A tryptophan, the only one in the patch of surface considered here, sits among the helices and loops of the target, a phage integrase SAM-like domain-containing protein. The binder is a helical miniprotein of 66 residues.

Target sequence, which may be one domain of the protein: MIYNPNKEIDVQNAITRLKWLVSNKKIFEIKQKREKRSIAQNSYLHLILSWFGLQTGYTLQEVKQEIFKKHVNPELFYEGDKNGVVTIQKWLSTSDLNTQEMTLAIDKFRDFASKEAGIYLPEPKDLAMLQDIEIEISKQSSKQYL

Starting binder: SIVEDIYQRMKRKVERFLDTSVGRKYFGPDGKERLYELERQLSRQEFAAFFDAMKILMRKLVELNQ

Folding the sequences together gives this model.
């Protein structure tokens, strides 16, 4: 159940729900709902990850998971280990970051690409280059690249 | 490591081009040997920056010969 504190009715409903859970001795959990990123930032991220993959021969998922998240931004995405029969690492999704966190992650990735791979990834404002990249990615999506 | 694997993937792209007929036309049969000499002379970061420029040039040269 999601409650928005900018709406007075939601505040009242949250208080009422909490009182009922406590009175009935129910087990419950309270989590903060994080704000979602804008759609424009999601599209931009997809574009630069795809471009990096095209330039290096990695798939989009390899770039996103192994490079962008695990190598460049572990401090933003690593959540901890889950212990059981084996130890499993927990990694946040890119959808779990807010706009400010994602901007930081992207800046680190662009810096890494430039310094370690010699790949220039344009800023969101560089519309001419972003358009050129989008066209090139579209050509490759209809044709297998070797 | 990831960084080394990225570097080697980029290097292989340039090596493969230099072995094509177009690559040999513009850079000669010794193109790869010259690439390795440049790799020895430049820092790792300088050589990686070279990859981006070289990819643009390779694309244009292939287009000119179609």

Nothing here is measured: the structures are computed, and every effect on binding reflects how a structure prediction model judges the interface. The starting binder has no reliable placement on the target.

What happens with Phe51→Leu and Asp52→Asn, neighbours on the binder's fourth helix?

Prediction: The model expects a large gain in binding, and this mutant becomes the best design so far. The binder now settles into a definite position. Its Asn52 hydrogen-bonds to the target's Gln55 through both backbone and side chain, bonds to the backbone of Gly118, and rests against Gly118 and Ile119. Leu51 makes no lasting contact. An amide suits these polar partners, but the substitutions arrive together, so neither can take the credit alone.

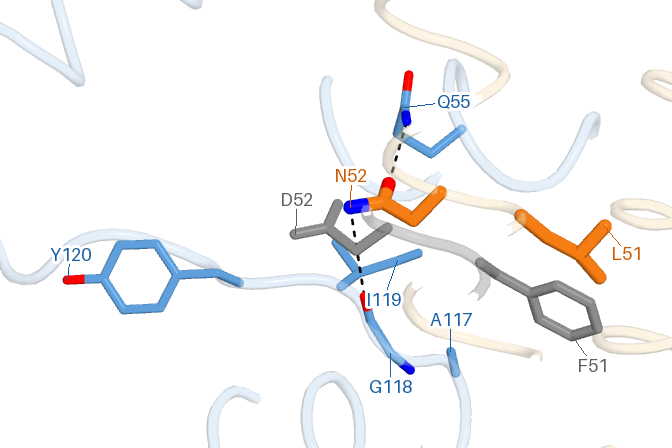
Asp52→Asn and Phe51→Leu near the target's Gln55, Gly118 and Ile119, with old side chains in gray, new ones in orange and target residues in blue. Each close-up shows one of several predicted models, with close polar atoms joined by dashes; the description keeps to bonds found in a majority of the models.

What does Ala48→Ser do, one turn earlier on that helix?

Prediction: Modelled affinity is essentially unchanged, and Ala48 stays. Either side chain lies against the target's Ala117. Serine is scarcely larger than alanine, which probably lets it fit the same space.

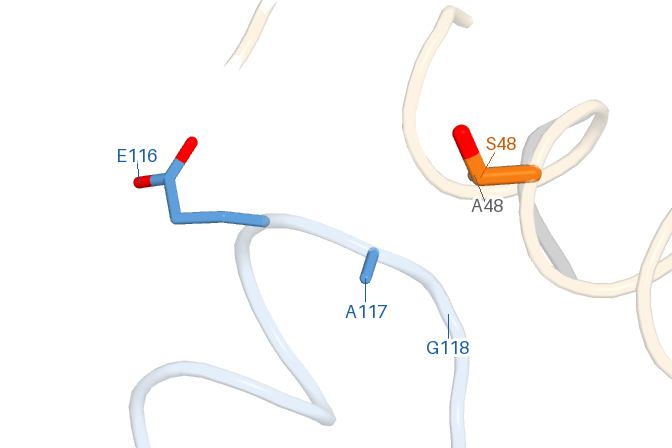
Ala48→Ser beside the target's Glu116, Ala117 and Gly118.

How about Ile2→Asp, at the start of the binder's first helix?

Prediction: Predicted affinity falls sharply, so Ile2 is kept. The isoleucine nestles against the target's Tyr58, Ile67 and His71, whereas the mutant cannot be placed with confidence. A short, charged side chain is likely a poor match for this largely nonpolar patch.

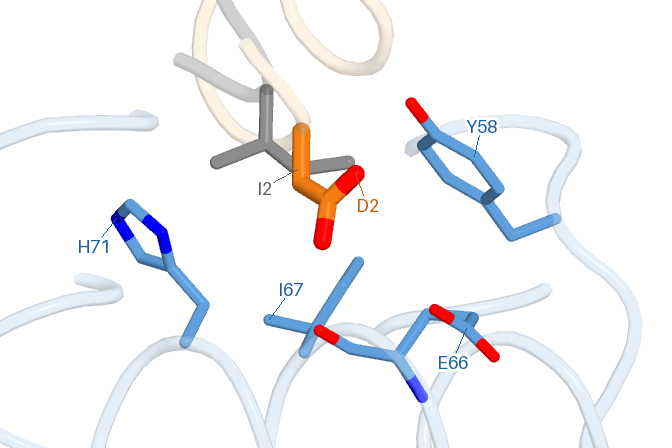
Ile2→Asp, laid onto the earlier design's pose, near the target's Tyr58, Ile67 and His71.

What follows from Asn52→Ser on the fourth helix?

Prediction: This mutant is predicted to bind worse and is set aside. Serine preserves the hydrogen bonds to the target's Gln55 and Gly118 and still touches Ile119, but it no longer packs against Gly118. The binder's Lys55 gains a bond to the backbone of the target's Leu54. The smaller side chain may simply fill the space less well.

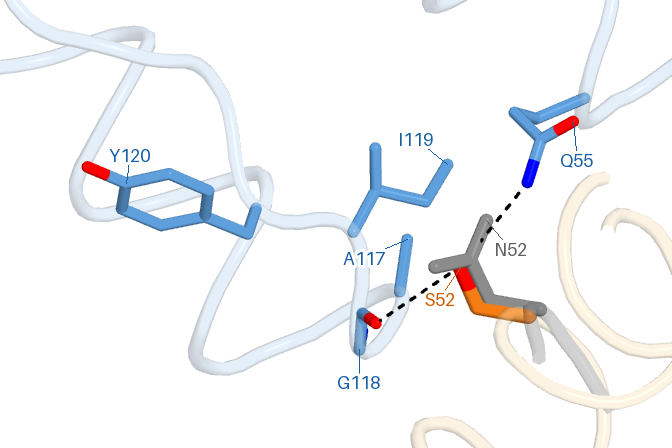
Asn52→Ser among the target's Gln55, Gly118 and Ile119.

What if Ala48→Ser is paired with Met54→Arg, also on the fourth helix?

Prediction: The pair is predicted to impair binding severely, and neither substitution is kept. The model no longer finds a dependable pose. Since Ser48 alone was neutral, suspicion falls on Arg54 or on the combination. Met54 has no steady contact with the target, so the interface does not explain the loss; the new charge might disturb the binder's own packing.

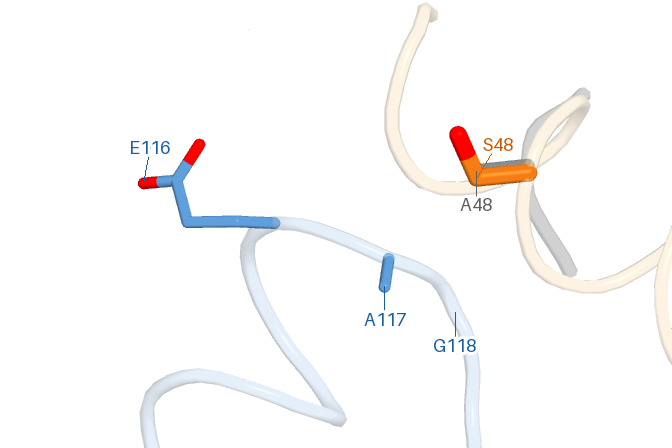
Ala48→Ser, laid onto the earlier design's pose, beside the target's Glu116, Ala117 and Gly118.

How does Arg9→Met fare, on the first helix?

Prediction: By the model, the mutant is far less likely to bind, and Arg9 remains. The arginine hydrogen-bonds to the backbone of the target's Gly57 and leans on Tyr58. With methionine, the binder's placement becomes uncertain. Methionine cannot make that side-chain bond, though this result alone does not show that the bond is needed.

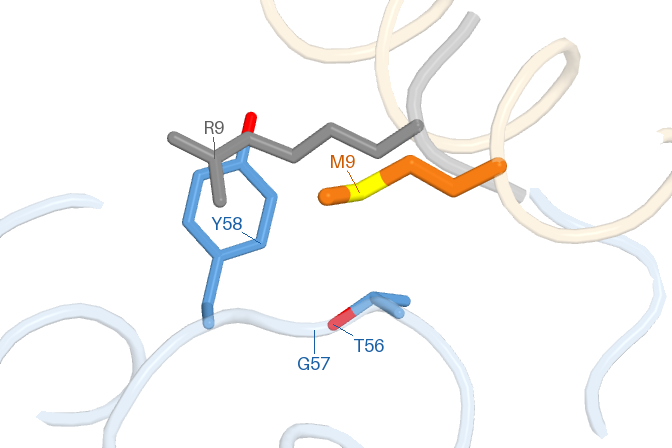
Arg9→Met at the target's Thr56, Gly57 and Tyr58.

And Ala48→Val, on the fourth helix?

Prediction: The result is a predicted loss, so alanine stays. Valine still meets the target's Ala117, but contacts shift elsewhere. The binder's Ile2 leaves Tyr58, Ile6 leaves Phe52, and Gln45 leaves Lys115. New contacts, including a salt bridge from the binder's Arg9 to the target's Glu62, do not compensate. A branched side chain plausibly nudges the binder out of position where alanine and serine fit.

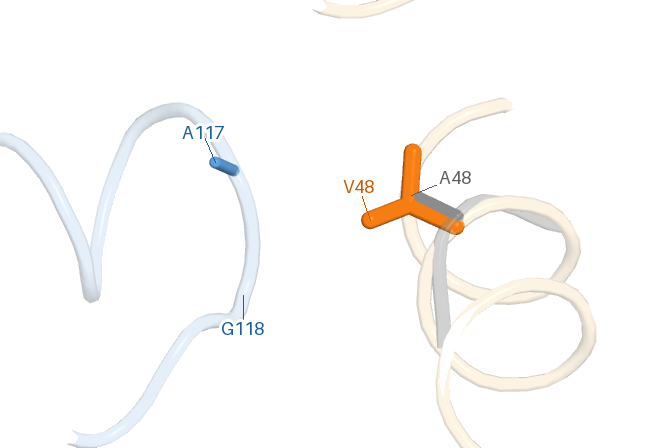
Ala48→Val near the target's Ala117 and Gly118, with the old binder laid onto the new pose.

What comes of Arg59→Met, further along the fourth helix?

Prediction: Computed affinity drops steeply, and the substitution is discarded. Arg59 lies against the target's Leu54 and Glu136 and hydrogen-bonds to Gln55. Methionine keeps that packing and adds Trp51, but the bond disappears, as do the bonds from the binder's Asn52 to Gln55. Extra nonpolar contact apparently cannot replace this polar network, or a positive charge beside Glu136.

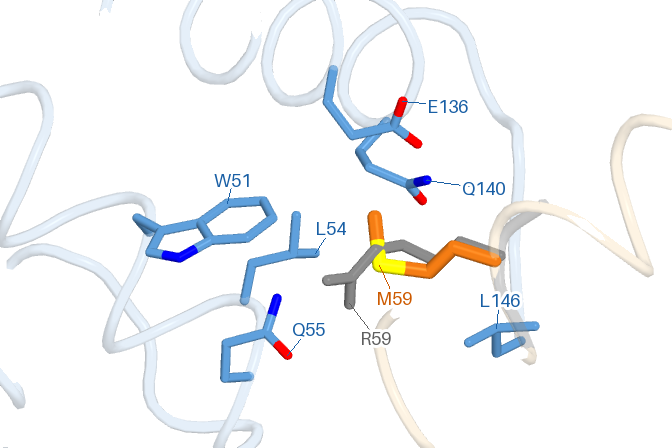
Arg59→Met near the target's Trp51, Leu54, Gln55 and Glu136, with the old binder laid onto the new pose.

What about Arg9→Ser on the first helix together with Asn52→Met on the fourth?

Prediction: Binding is expected to be much weaker, and both original residues stay. The mutant has no convincing position on the target. It gives up the arginine that reaches the target's Gly57 and the amide that sits between Gln55 and Gly118. Methionine is longer than asparagine and lacks its polar end, but the blame cannot be divided between the substitutions.

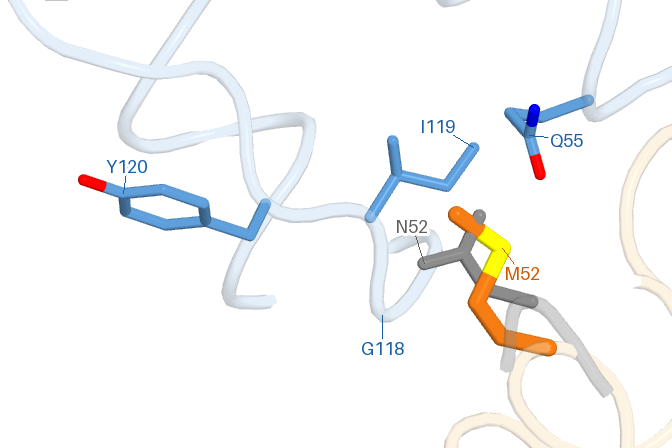
Asn52→Met near the target's Gln55, Gly118, Ile119 and Tyr120.

What is the effect of Lys55→Ile, on the binder's fourth helix?

Prediction: Predicted affinity rises greatly, making this mutant the best design so far, with Leu51 and Asn52 carried along. The lysine rested on the target's Gln55 and hydrogen-bonded to its backbone. Isoleucine only grazes that residue, while the binder's Lys13 now packs against it. These contacts do not readily explain so large a gain. Perhaps removing a flexible, charged side chain lets the binder's helices sit more comfortably.

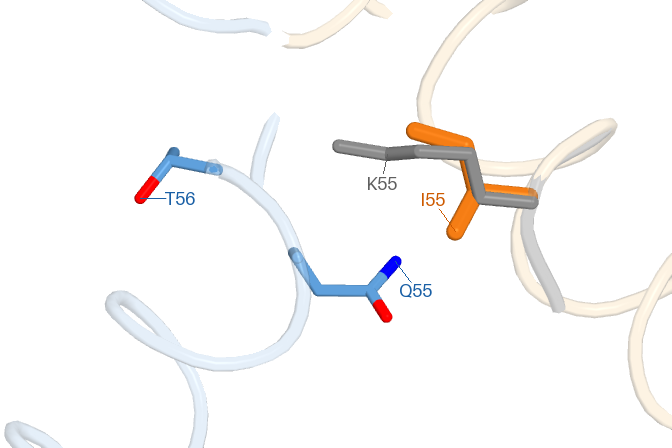
Lys55→Ile beside the target's Gln55 and Thr56.

How do Ile2→Ala and Met10→Phe act together on the first helix?

Prediction: The modelled loss is large, and neither is adopted. No trustworthy pose remains. Alanine offers much less surface to the target's Tyr58, Ile67 and His71, while phenylalanine puts a rigid ring where flexible Met10 fits against Thr56 and Ile119. Either could be responsible.

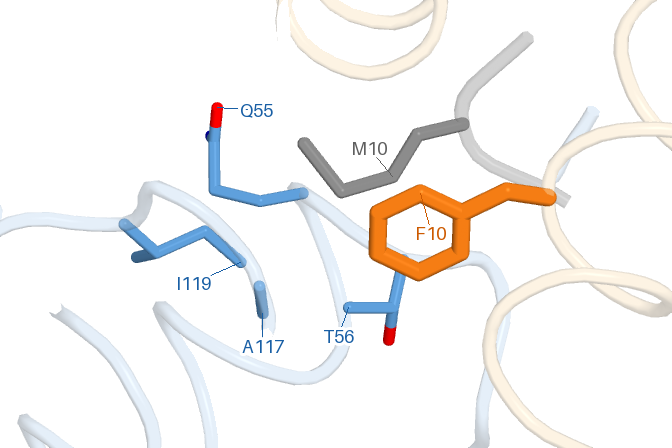
Met10→Phe near the target's Gln55, Thr56, Ala117 and Ile119.

What happens with Ile6→Tyr on the first helix and Ala49→Gln on the fourth?

Prediction: This mutant is predicted to bind far worse and is dropped. Ile6 sits among the target's Phe52, Tyr58, Ile67 and Phe112. Tyrosine loses Phe52 and Ile67, reaching Thr56, Glu116 and Ala117 instead and forming hydrogen bonds with Tyr58 and Glu116. The binder's Val3 moves from Glu116 to His71, and Gln49 presses on Gly118, which alanine only brushed. The ring may be too big for the nonpolar pocket, although Gln49 could also contribute.

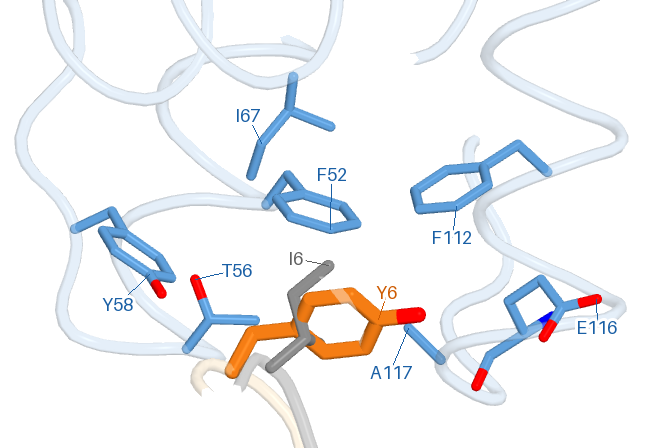
Ile6→Tyr among the target's Phe52, Tyr58, Ile67, Phe112 and Glu116.

Where do Asn52→Asp and Ile56→Thr lead, a turn apart on the fourth helix?

Prediction: Expected binding stays about level, so the best design so far stands. Asp52 keeps asparagine's contacts with the target's Gln55, Gly118 and Ile119 and adds a bond to the backbone of Tyr120. The binder's Thr56 trades packing on Trp51 for a hydrogen bond to Gln55. Elsewhere, Ile55 settles against Gln55, while Ile2 slips off Tyr58 and Ala48 off Ala117. Gains and losses may cancel. Aspartate, the starting residue at position 52, is evidently tolerated in this setting.

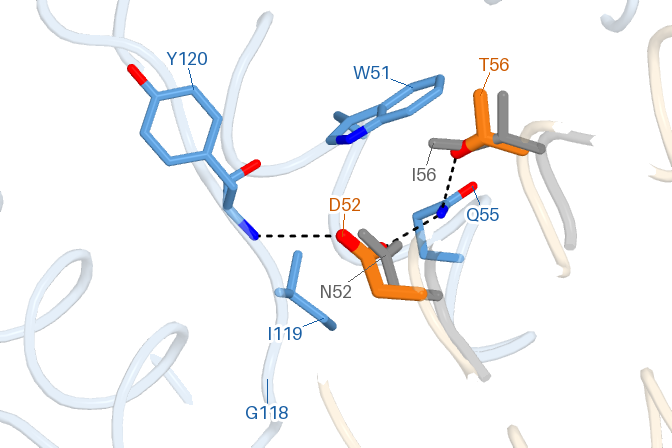
Asn52→Asp and Ile56→Thr near the target's Trp51, Gln55, Gly118 and Tyr120.

What does Arg9→Ala do on the first helix?

Prediction: The model sees no real change in affinity, and Arg9 is retained. Alanine loses the bond to the target's Gly57 and only skims Thr56 and Tyr58. The binder's Ile2, Asp5 and Ile6 also lose contact with Tyr58. The arginine's bond therefore seems dispensable in this design. The contacts do not explain why methionine fared so badly, though it was tried before Ile55 was present.

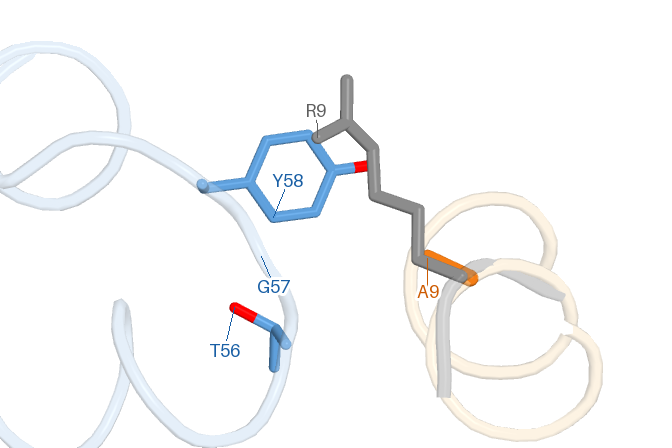
Arg9→Ala at the target's Thr56, Gly57 and Tyr58.

How about Gln66→Asn, at the binder's C-terminal end?

Prediction: Computed binding holds steady, and Gln66 stays. Glutamine makes only glancing contact with the target's Lys143, and the shorter asparagine has no consistent partner. This end of the chain probably contributes little.

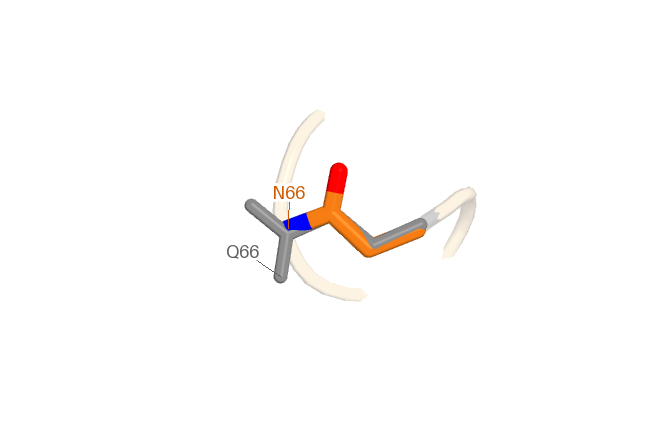
Gln66→Asn, with the old binder laid onto the new pose and no target residue close enough to be drawn.

What follows from Met10→Tyr on the first helix?

Prediction: The substitution is predicted to impair binding, so methionine is kept. Tyrosine retains the target's Thr56 and Ile119, adds Gln55 and Ala117, and hydrogen-bonds to the Ala117 backbone. However, the binder's Ile6 shifts from Ile67 toward Thr56 and Ala117, Ile2 leaves Tyr58, and Lys13 leaves Gln55. The ring seems to win its own contacts by displacing its neighbours.

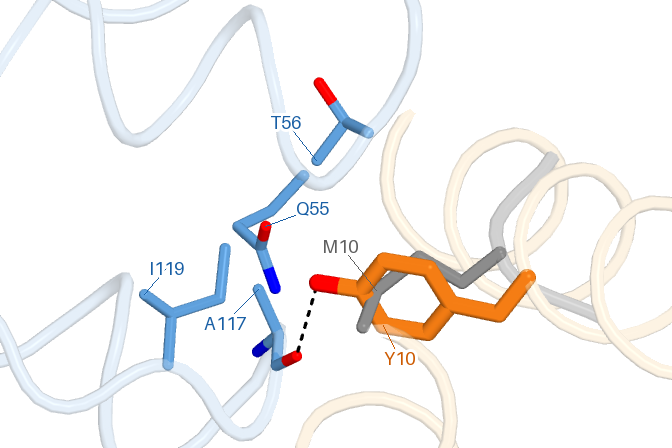
Met10→Tyr among the target's Gln55, Thr56, Ala117 and Ile119.

And Ala48→Arg with Arg59→Glu, both on the fourth helix?

Prediction: Modelled affinity falls a long way, and neither is carried forward. Glu59 loses arginine's hydrogen bonds to the target's Leu54 and Gln55 and puts a negative charge beside Glu136. Arg48 bonds to the backbone of Glu116 instead of resting on Ala117. The binder's Gln45 also leaves Lys115, and Asn52 loses its backbone bond to Gln55. Repulsion and crowding are both plausible, and this pair cannot separate them.

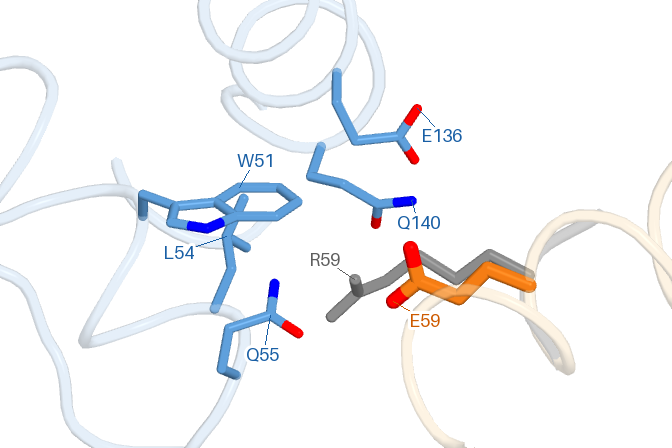
Arg59→Glu near the target's Leu54, Gln55 and Glu136.

Which design comes out best overall?

It is the one carrying Phe51→Leu, Asp52→Asn and Lys55→Ile. It has a confidently modelled interface and is predicted to bind far better than the start.

Final binder: SIVEDIYQRMKRKVERFLDTSVGRKYFGPDGKERLYELERQLSRQEFAAFLNAMIILMRKLVELNQ

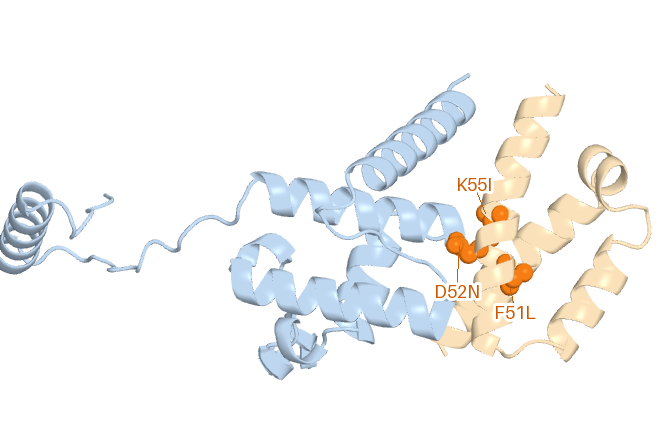
The final complex, with the target in pale blue, the binder in pale orange and the side chains that differ from the start as orange spheres.

What does this target want from a binder?

On the first helix, the predictions favor medium-sized aliphatic side chains: Ile2 against the target's Tyr58, Ile67 and His71, Ile6 in the pocket lined by Phe52 and Phe112, and Met10 against Thr56 and Ile119.

On the fourth helix, they favor a small residue at 48 facing the target's Ala117, and asparagine at 52 between Gln55 and the Gly118 loop, with aspartate tolerated alongside Thr56 in the binder. They prefer isoleucine to lysine at 55, and arginine at 59, where it bonds to the target's Leu54 and Gln55 beside Glu136. The binder's Gln45 near Ser114, Ile56 on Trp51 and the salt bridge from Glu63 to Lys139 extend the modelled interface, though none was tested alone.

The predictions argue against aspartate at binder position 2, methionine at 9, tyrosine at 10, valine at 48, serine at 52 and methionine at 59. Aromatic rings at 6, arginine at 54 and glutamate at 59 also look unfavorable, but appeared only in pairs. Added contacts are no guarantee of a predicted gain when they come at the cost of the surrounding fit.